Computational notebook: redesigning a minibinder against a DUF2513 domain-containing protein

The target is a DUF2513 domain-containing protein from Lactobacillales.

Target sequence: MKLNHECVREMLLSIEEIPYQQAILGLDFYEIIKSSRLSIFSQEDLEYTIIQLVDASYIDGVITFDHAQNIMDDLKHMTWEGHKFLDTIRDNKVWTDTKKVTSKFSSVSITMVETVASNVLTNIISKQMGLS

Starting binder sequence: QKFAVAIEATAEKDVYRVTVTDESGESVRALFKVDGKSVEALEDLALNAKPTSNPSVSPLAGLQVDLSGKDLSLIEALREVKLAIRAAVRASQ

Every structure and every binding outcome below comes from a computer model; none has been measured.

Variant 1. The swap S38N is made on the starting design, on the binder's fourth strand. The modelled interaction gets weaker. Ser38 packs against the target's Tyr30 and Glu31 and hydrogen-bonds to Glu31, whereas Asn38 keeps only the packing on Tyr30. Nearby, the binder's Lys37 loses its packing on Tyr30 and its hydrogen bond to the target's Asn70, while Glu43 gains packing on Pro19. Probably the larger amide of Asn replaces Ser's small hydroxyl poorly beside Glu31. The starting design remains the best so far.

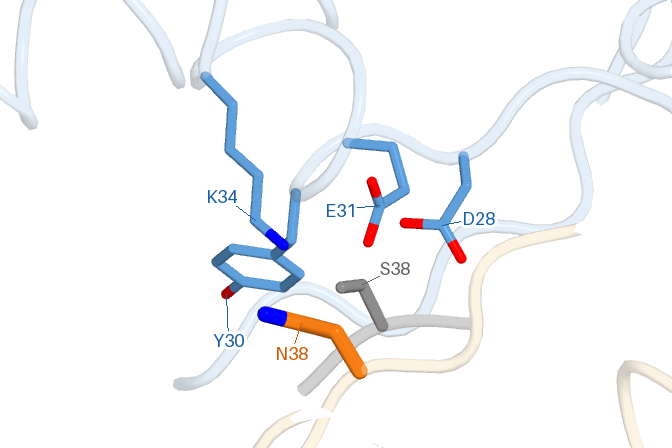
Close-up of S38N with the target's Asp28, Tyr30, Glu31 and Lys34; the old side chain is gray, the new one orange and the target's residues blue. Throughout, dashed lines are the polar contacts of just the one model drawn; a bond that most other predictions lack is treated as absent in the text.

Variant 2. Four swaps go into the starting design together: V39R on strand 4, K70E in a loop, and L83K and A87Y on helix 1. The modelled interface deteriorates badly, and the model no longer places the binder with any confidence, so there are no new contacts to read. Before the swaps, Val39 makes a backbone hydrogen bond to the target's Asp28 and Leu83 lightly touches Asp74; Lys70 and Ala87 have no steady contact. Lys83 could in principle suit acidic Asp74, so charge at that position does not explain the drop, and the group cannot be split to find the cause. The starting design stays in place.

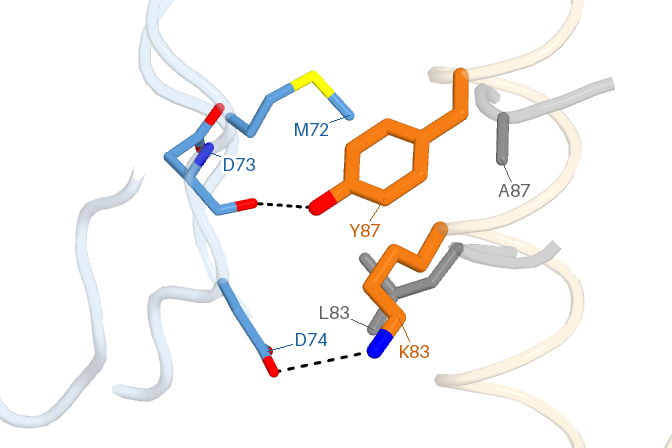
Close-up of A87Y and L83K with the target's Met72, Asp73 and Asp74.

Variant 3. L78V shortens a nonpolar side chain on helix 1 of the starting design. The modelled interaction is essentially unchanged. Leu78 packs on the target's Leu25, and Val78 does the same, presumably because both are nonpolar. Elsewhere, the binder's Asp35 no longer sits close to the like-charged Glu31, and Ser38 loses its hydrogen bond to Glu31. With no clear gain, the swap is not carried forward.

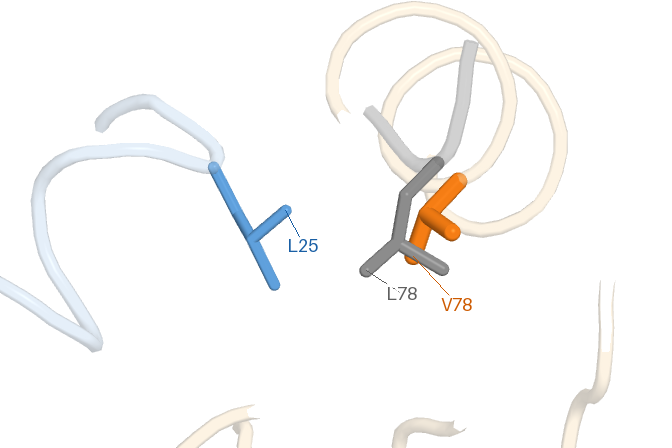
Close-up of L78V with the target's Leu25.

Variant 4. E40K reverses the charge of a strand 4 residue in the starting design. The modelled interaction gets stronger. Glu40 packs on the target's Glu31 with like charges close together; Lys40 packs on both Gln22 and Glu31 and forms a salt bridge with Glu31. Exchanging repulsion for attraction is the likely reason. The gain comes even though the binder's Leu45 loses its packing on the target's Ile24 and Leu25. This variant becomes the best design so far, and E40K is carried forward.

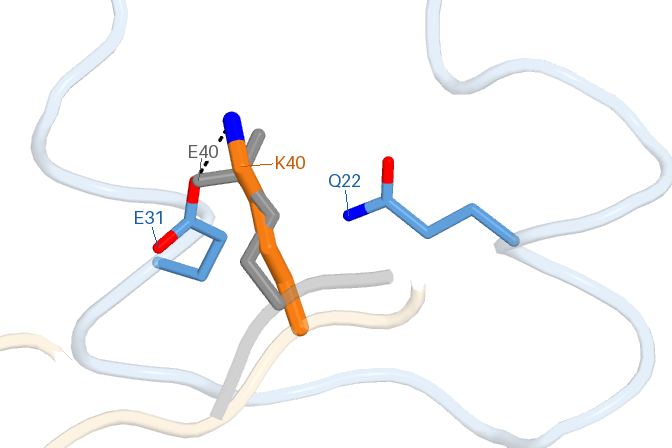
Close-up of E40K with the target's Gln22 and Glu31.

Variant 5. A49V enlarges a loop residue in the best design so far. The modelled interface holds level. Neither Ala49 nor Val49 has a steady contact with the target, which fits the small effect. The one recorded loss is at a distance along the chain, where the binder's Ala41 stops packing on the target's Gln22. The design with Lys40 remains the reference.

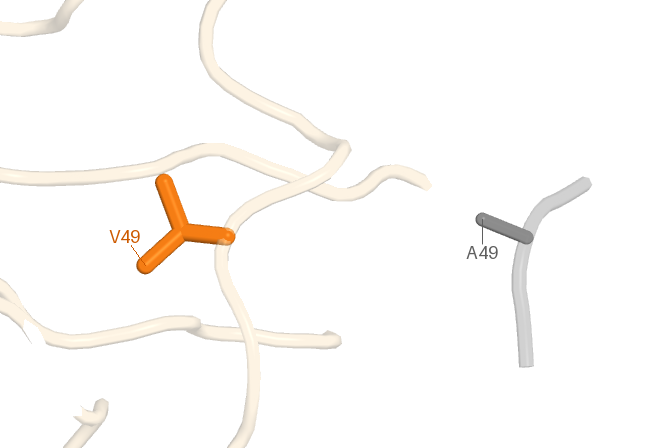
Close-up of A49V, with the old binder laid onto the new pose; no target residue is close enough to be drawn.

Variant 6. Four swaps are made together on the best design so far: A41Y on strand 4, L45F in a loop, and I75D and K82N on helix 1. The modelled interface deteriorates severely and the binder's placement becomes uncertain. Beforehand, Ala41 packs on the target's Gln22, Leu45 on Gln21 and Ile75 on Ile24, while the Lys82 side chain hydrogen-bonds to the backbone of Leu25 and Gly26. All four swaps therefore alter working contacts, and the group does not show which matters most. None is kept.

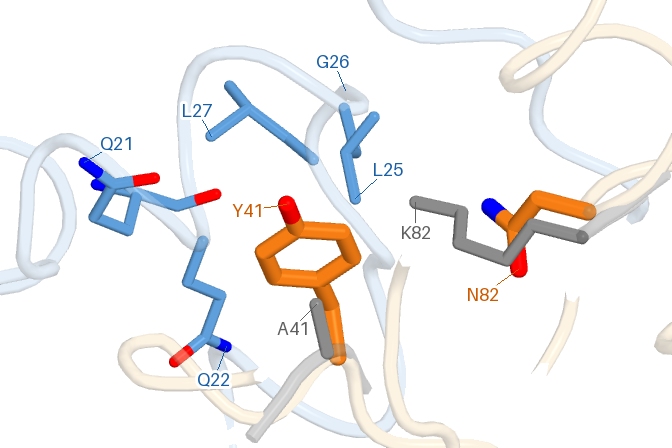
Close-up of A41Y and K82N, with the variant laid onto the earlier design's pose, and the target's Gln21, Gln22, Leu25, Gly26 and Leu27.

Variant 7. D35Y on strand 3 and A41T on strand 4 go into the best design so far. The modelled interaction gets far weaker. Asp35 has a salt bridge with the target's Lys34, which Tyr35 replaces with packing alone. Thr41 keeps Ala41's contact with Gln22 and adds Leu25. The binder's Arg90 gains a salt bridge with Asp73, but Lys37 loses packing on Asn70, Ser38 loses packing on Glu31, and Lys82 loses its bond to the Leu25 backbone. Losing the negative charge opposite Lys34 may contribute, though the pair is not separated. The best design so far is unchanged.

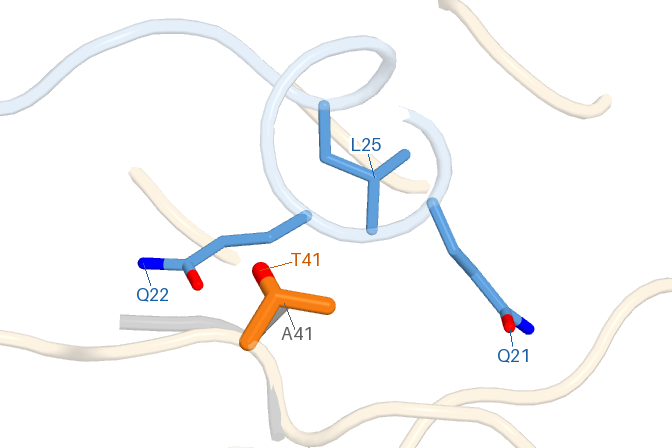
Close-up of A41T with the target's Gln21, Gln22 and Leu25.

Variant 8. A41I is tried alone on the best design so far, on strand 4. The modelled interaction comes out about even. Ala41 packs on the target's Gln22; Ile41 packs on Gln22 and Leu25, and its backbone hydrogen-bonds to Gln22. Against that, the binder's Lys40 loses its packing on Gln22 and its salt bridge with Glu31, Asp35 again lies near like-charged Glu31, and Lys82 loses its bond to the Gly26 backbone. Extra nonpolar contact may be offset by these polar losses. Ala41 stays.

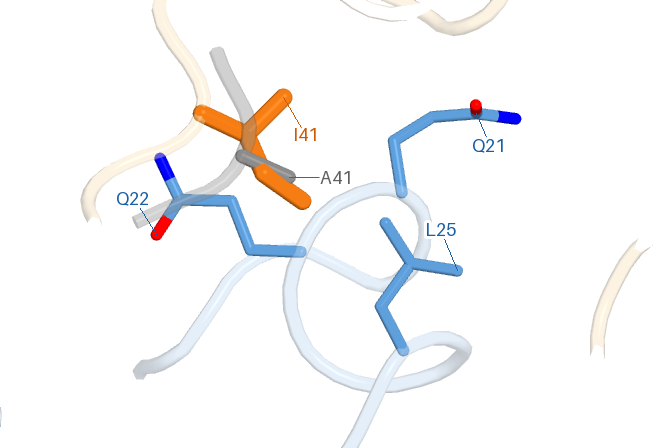
Close-up of A41I with the target's Gln21, Gln22 and Leu25.

Variant 9. L60Y, in a loop, and R86K, on helix 1, are added to the best design so far. The modelled interface improves. Residue 60 has no steady target contact either way. Arg86 and Lys86 both form salt bridges with the target's Asp28 and Asp73 and hydrogen-bond to the Asp73 backbone, though Lys86 loses the packing on Asp73. Keeping a positive charge beside two aspartates explains why the site is preserved, not why the design gains. Elsewhere, the binder's Ala41 now packs on Leu25, Leu83 on Asp74, and Arg90 pairs with Asp28. The two swaps share the credit, and both are carried forward in the new best design.

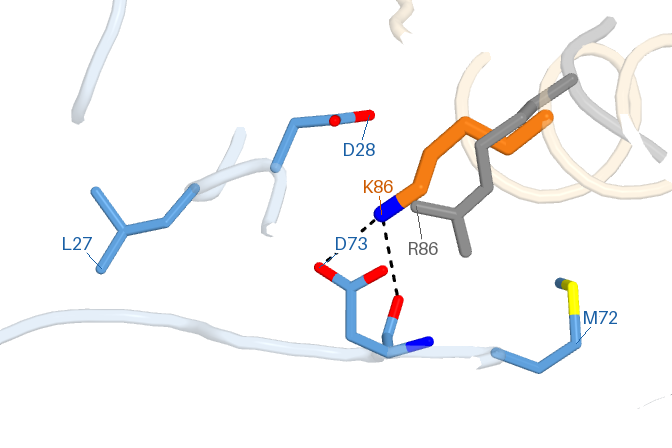
Close-up of R86K with the target's Leu27, Asp28, Met72 and Asp73.

Variant 10. D14G, Y16V, A41I and L47S are combined on the best design so far; residues 14 and 47 are in loops, 16 on strand 2 and 41 on strand 4. The modelled interaction gets weaker. Only position 41 meets the target, and Ile41 packs on Gln22 and Leu25 just as Ala41 does. The binder's Arg79 gains a bond to the Leu25 backbone, while Lys40 loses packing on Gln22 and Arg90 loses its backbone hydrogen bond to Asn70. These contacts do not settle which swap is responsible. The previous best stands.

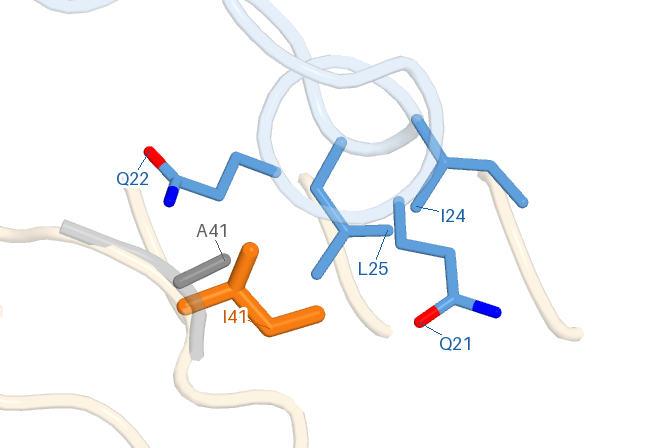
Close-up of A41I with the target's Gln21, Gln22, Ile24 and Leu25.

Variant 11. K37L and E43L in loops, A41H on strand 4 and L83Y on helix 1 are made together on the best design so far. The modelled interface deteriorates sharply, again without a dependable placement. In the parent, Lys37 packs on the target's Tyr30 and Asn70 and hydrogen-bonds to Asn70; Ala41 packs on Gln22 and Leu25, Glu43 on Pro19, and Leu83 on Asp74. Leu37 cannot replace the side-chain polarity of Lys37, which may hurt, but four simultaneous changes leave the cause open. None is retained.

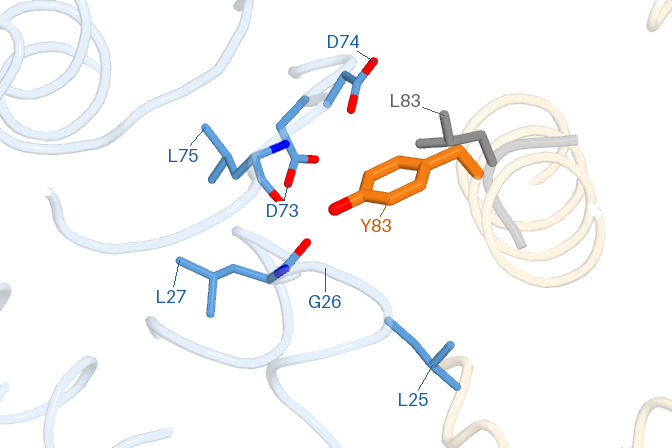
Close-up of L83Y, with the variant laid onto the earlier design's pose, and the target's Leu25, Gly26, Leu27, Asp73, Asp74 and Leu75.

Variant 12. A87W and R90I, both on helix 1, go into the best design so far. The modelled interaction shows no real change. Ala87 only grazes the target's Met72, while Trp87 packs on it. Arg90 has salt bridges with Asp28 and Asp73, hydrogen bonds with Asn70 and the Ile71 backbone, and packing on Tyr30 and Met72; Ile90 retains packing on Tyr30, Asn70 and Met72 but no charged contact. Added nonpolar packing may compensate for the lost polar ties. Lys37 and Glu43 also lose their packing on Asn70 and Pro19. Neither swap is adopted.

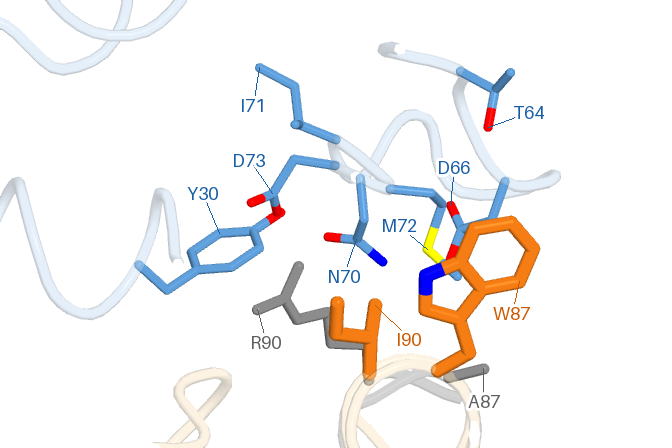
Close-up of R90I and A87W with the target's Tyr30, Thr64, Asp66, Asn70, Ile71, Met72 and Asp73.

Variant 13. A30V on strand 3 and R79F on helix 1 are paired on the best design so far. The modelled interaction gets far weaker. Ala30 lightly touches the target's Leu25, and Val30 packs on it. Arg79 packs on Leu25 and Lys76 and has a salt bridge with Asp74; Phe79 packs on those three residues and Gly26, but has no charge to pair with Asp74. That loss is a plausible factor, though A30V is not ruled out. Glu43's packing on Pro19 and Arg90's backbone bond to Asn70 also go. The parent remains best.

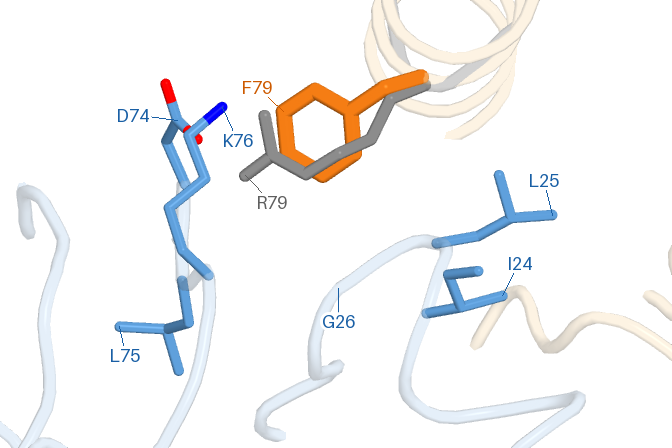
Close-up of R79F with the target's Ile24, Leu25, Gly26, Asp74, Leu75 and Lys76.

Variant 14. K40V replaces the strand 4 lysine in the best design so far with a nonpolar residue. The modelled interface stays on a par with its parent. Lys40 packs on the target's Gln22 and Glu31 and pairs with Glu31; Val40 packs on Asp28 and Glu31. Leu45 gains a backbone hydrogen bond to Gln21 and Lys86 gains packing on Met72, while bonds from Asp35 to Lys34 and Lys37 to Asn70 disappear, as does Arg90's salt bridge with Asp28. Perhaps avoiding a negative charge beside Glu31 matters more than supplying a positive one. Lys40 is kept for now.

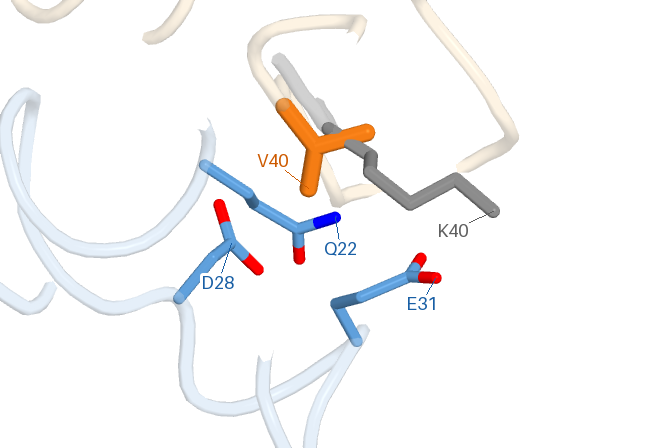
Close-up of K40V with the target's Gln22, Asp28 and Glu31.

Variant 15. E43R reverses the charge of a loop residue in the best design so far. The modelled interaction barely shifts. Glu43 packs on the target's Pro19, while Arg43 packs on Gln22. Lys86 gains packing on Met72 and Arg90 a salt bridge with Asp66, but Lys40 loses packing on Gln22, and the Asp35–Lys34 backbone bond and Lys37–Asn70 bond are lost. Neither neighbour of residue 43 is charged, which may be why the reversal matters little. Glu43 stays.

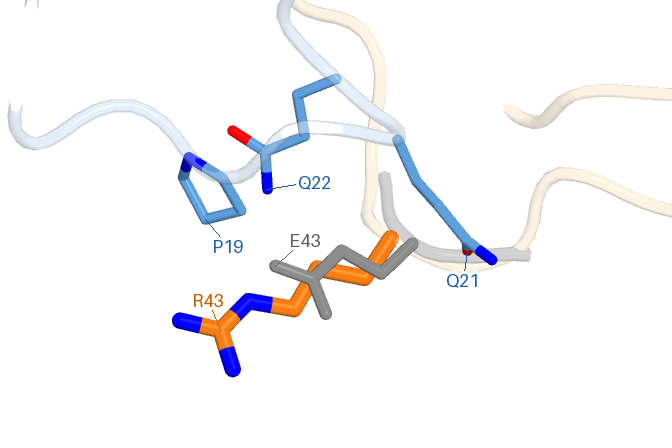
Close-up of E43R with the target's Pro19, Gln21 and Gln22.

Variant 16. I75D is made alone on the best design so far, on helix 1. The modelled interface deteriorates drastically. Ile75 lightly touches the target's Ile24 and Leu25; Asp75 has no steady contact there, and Arg90 loses its backbone bond to Asn70. A charged side chain is a poor match for two nonpolar residues, which probably explains the direction of the change, although the contacts lost look small for so large a drop. Ile75 is retained.

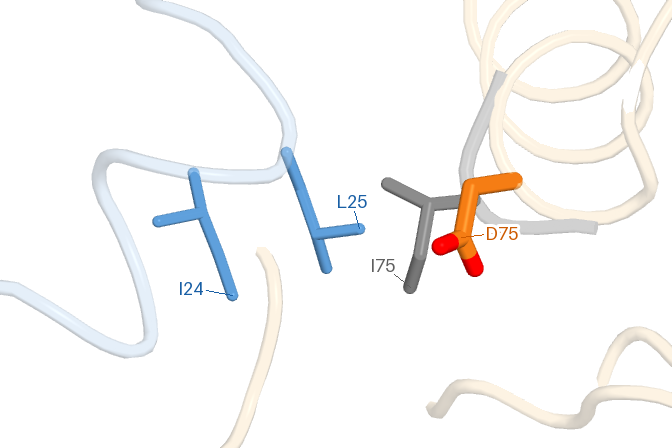
Close-up of I75D with the target's Ile24 and Leu25.

Variant 17. F32M on strand 3, K37E in a loop, and R90K and A91H on helix 1 are made together on the best design so far. The modelled interaction becomes much weaker. Phe32 packs on the target's Leu25, which Met32 only grazes. Glu37 keeps packing on Tyr30 but loses both contacts with Asn70. Lys90 pairs with Asp66 and bonds to Tyr30 and the Ile71 backbone, but gives up Arg90's salt bridges with Asp28 and Asp73. His91 loses a faint touch on Asp66. Weaker nonpolar contact at Leu25 may contribute, but the four effects are not isolated. The best design so far is unchanged.

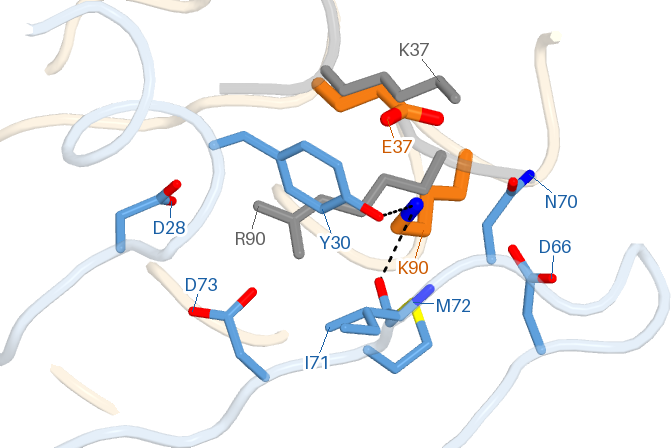
Close-up of R90K and K37E with the target's Asp28, Tyr30, Asp66, Asn70, Ile71, Met72 and Asp73.

Variant 18. A4E on strand 1, K40A on strand 4, L45V in a loop and A87I on helix 1 go into the best design so far. The modelled interaction gets stronger. Residue 4 has no steady target contact before or after. Ala40 still packs on the target's Glu31 without Lys40's salt bridge. Leu45 only grazes Gln21, Ile24 and Leu25, whereas Val45 packs on Leu25 and forms a backbone-to-backbone hydrogen bond with Gln21. Ile87, like Ala87, just touches Met72. Firmer nonpolar contact at Leu25 may help, but the credit belongs to the group. All four swaps are carried forward.

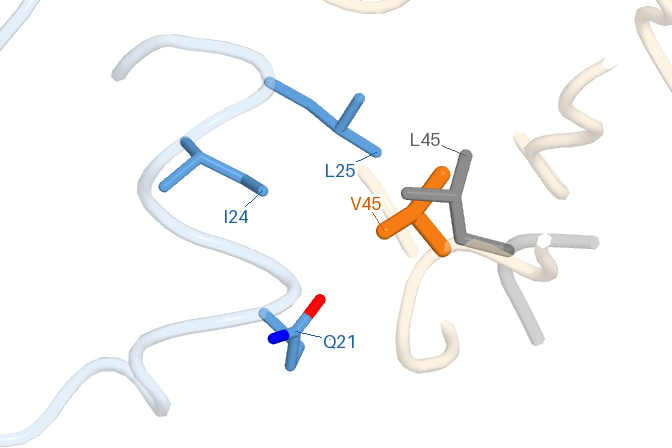
Close-up of L45V with the target's Gln21, Ile24 and Leu25.

The best design overall is this last variant. Relative to the start it carries A4E, E40A, L45V, L60Y, R86K and A87I, and its modelled interaction is far stronger.

Final binder sequence: QKFEVAIEATAEKDVYRVTVTDESGESVRALFKVDGKSVAALEDVALNAKPTSNPSVSPYAGLQVDLSGKDLSLIEALREVKLAIKIAVRASQ

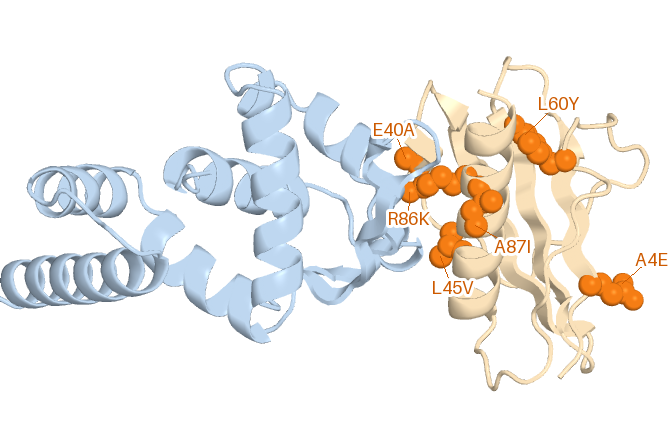
The whole final complex, with the target pale blue, the binder pale orange and the side chains that differ from the start shown as orange spheres.

What this target wants, according to the predictions, is a nonpolar patch framed by well-placed charges. Around the target's Ile24 and Leu25, the models favor nonpolar side chains at binder positions 32, 45, 75 and 78. The clearest warning is at 75, where aspartate alone is very costly; at 78, valine serves as well as leucine. Beside the target's Glu31, position 40 should not be acidic: lysine improves on glutamate, valine matches lysine, and alanine belongs to the best design. Serine is preferred to asparagine at 38.

Near the target's Asp28 and Asp73, a positive residue at 86 fits, with lysine part of an improved pair. Arginine at 79 and lysines at 37 and 82 make useful polar contacts, and Asp35 pairs with the target's Lys34; replacements at these four positions appear only in losing groups, so their individual value is likely but unproven. Arg90 makes many contacts, yet isoleucine there is tolerated alongside Trp87. Position 41 accepts alanine or, on its own, isoleucine, while position 43 tolerates either charge. The predictions favor keeping the nonpolar patch free of charge, keeping acids away from Glu31, and testing swaps singly wherever a group leaves the cause unclear.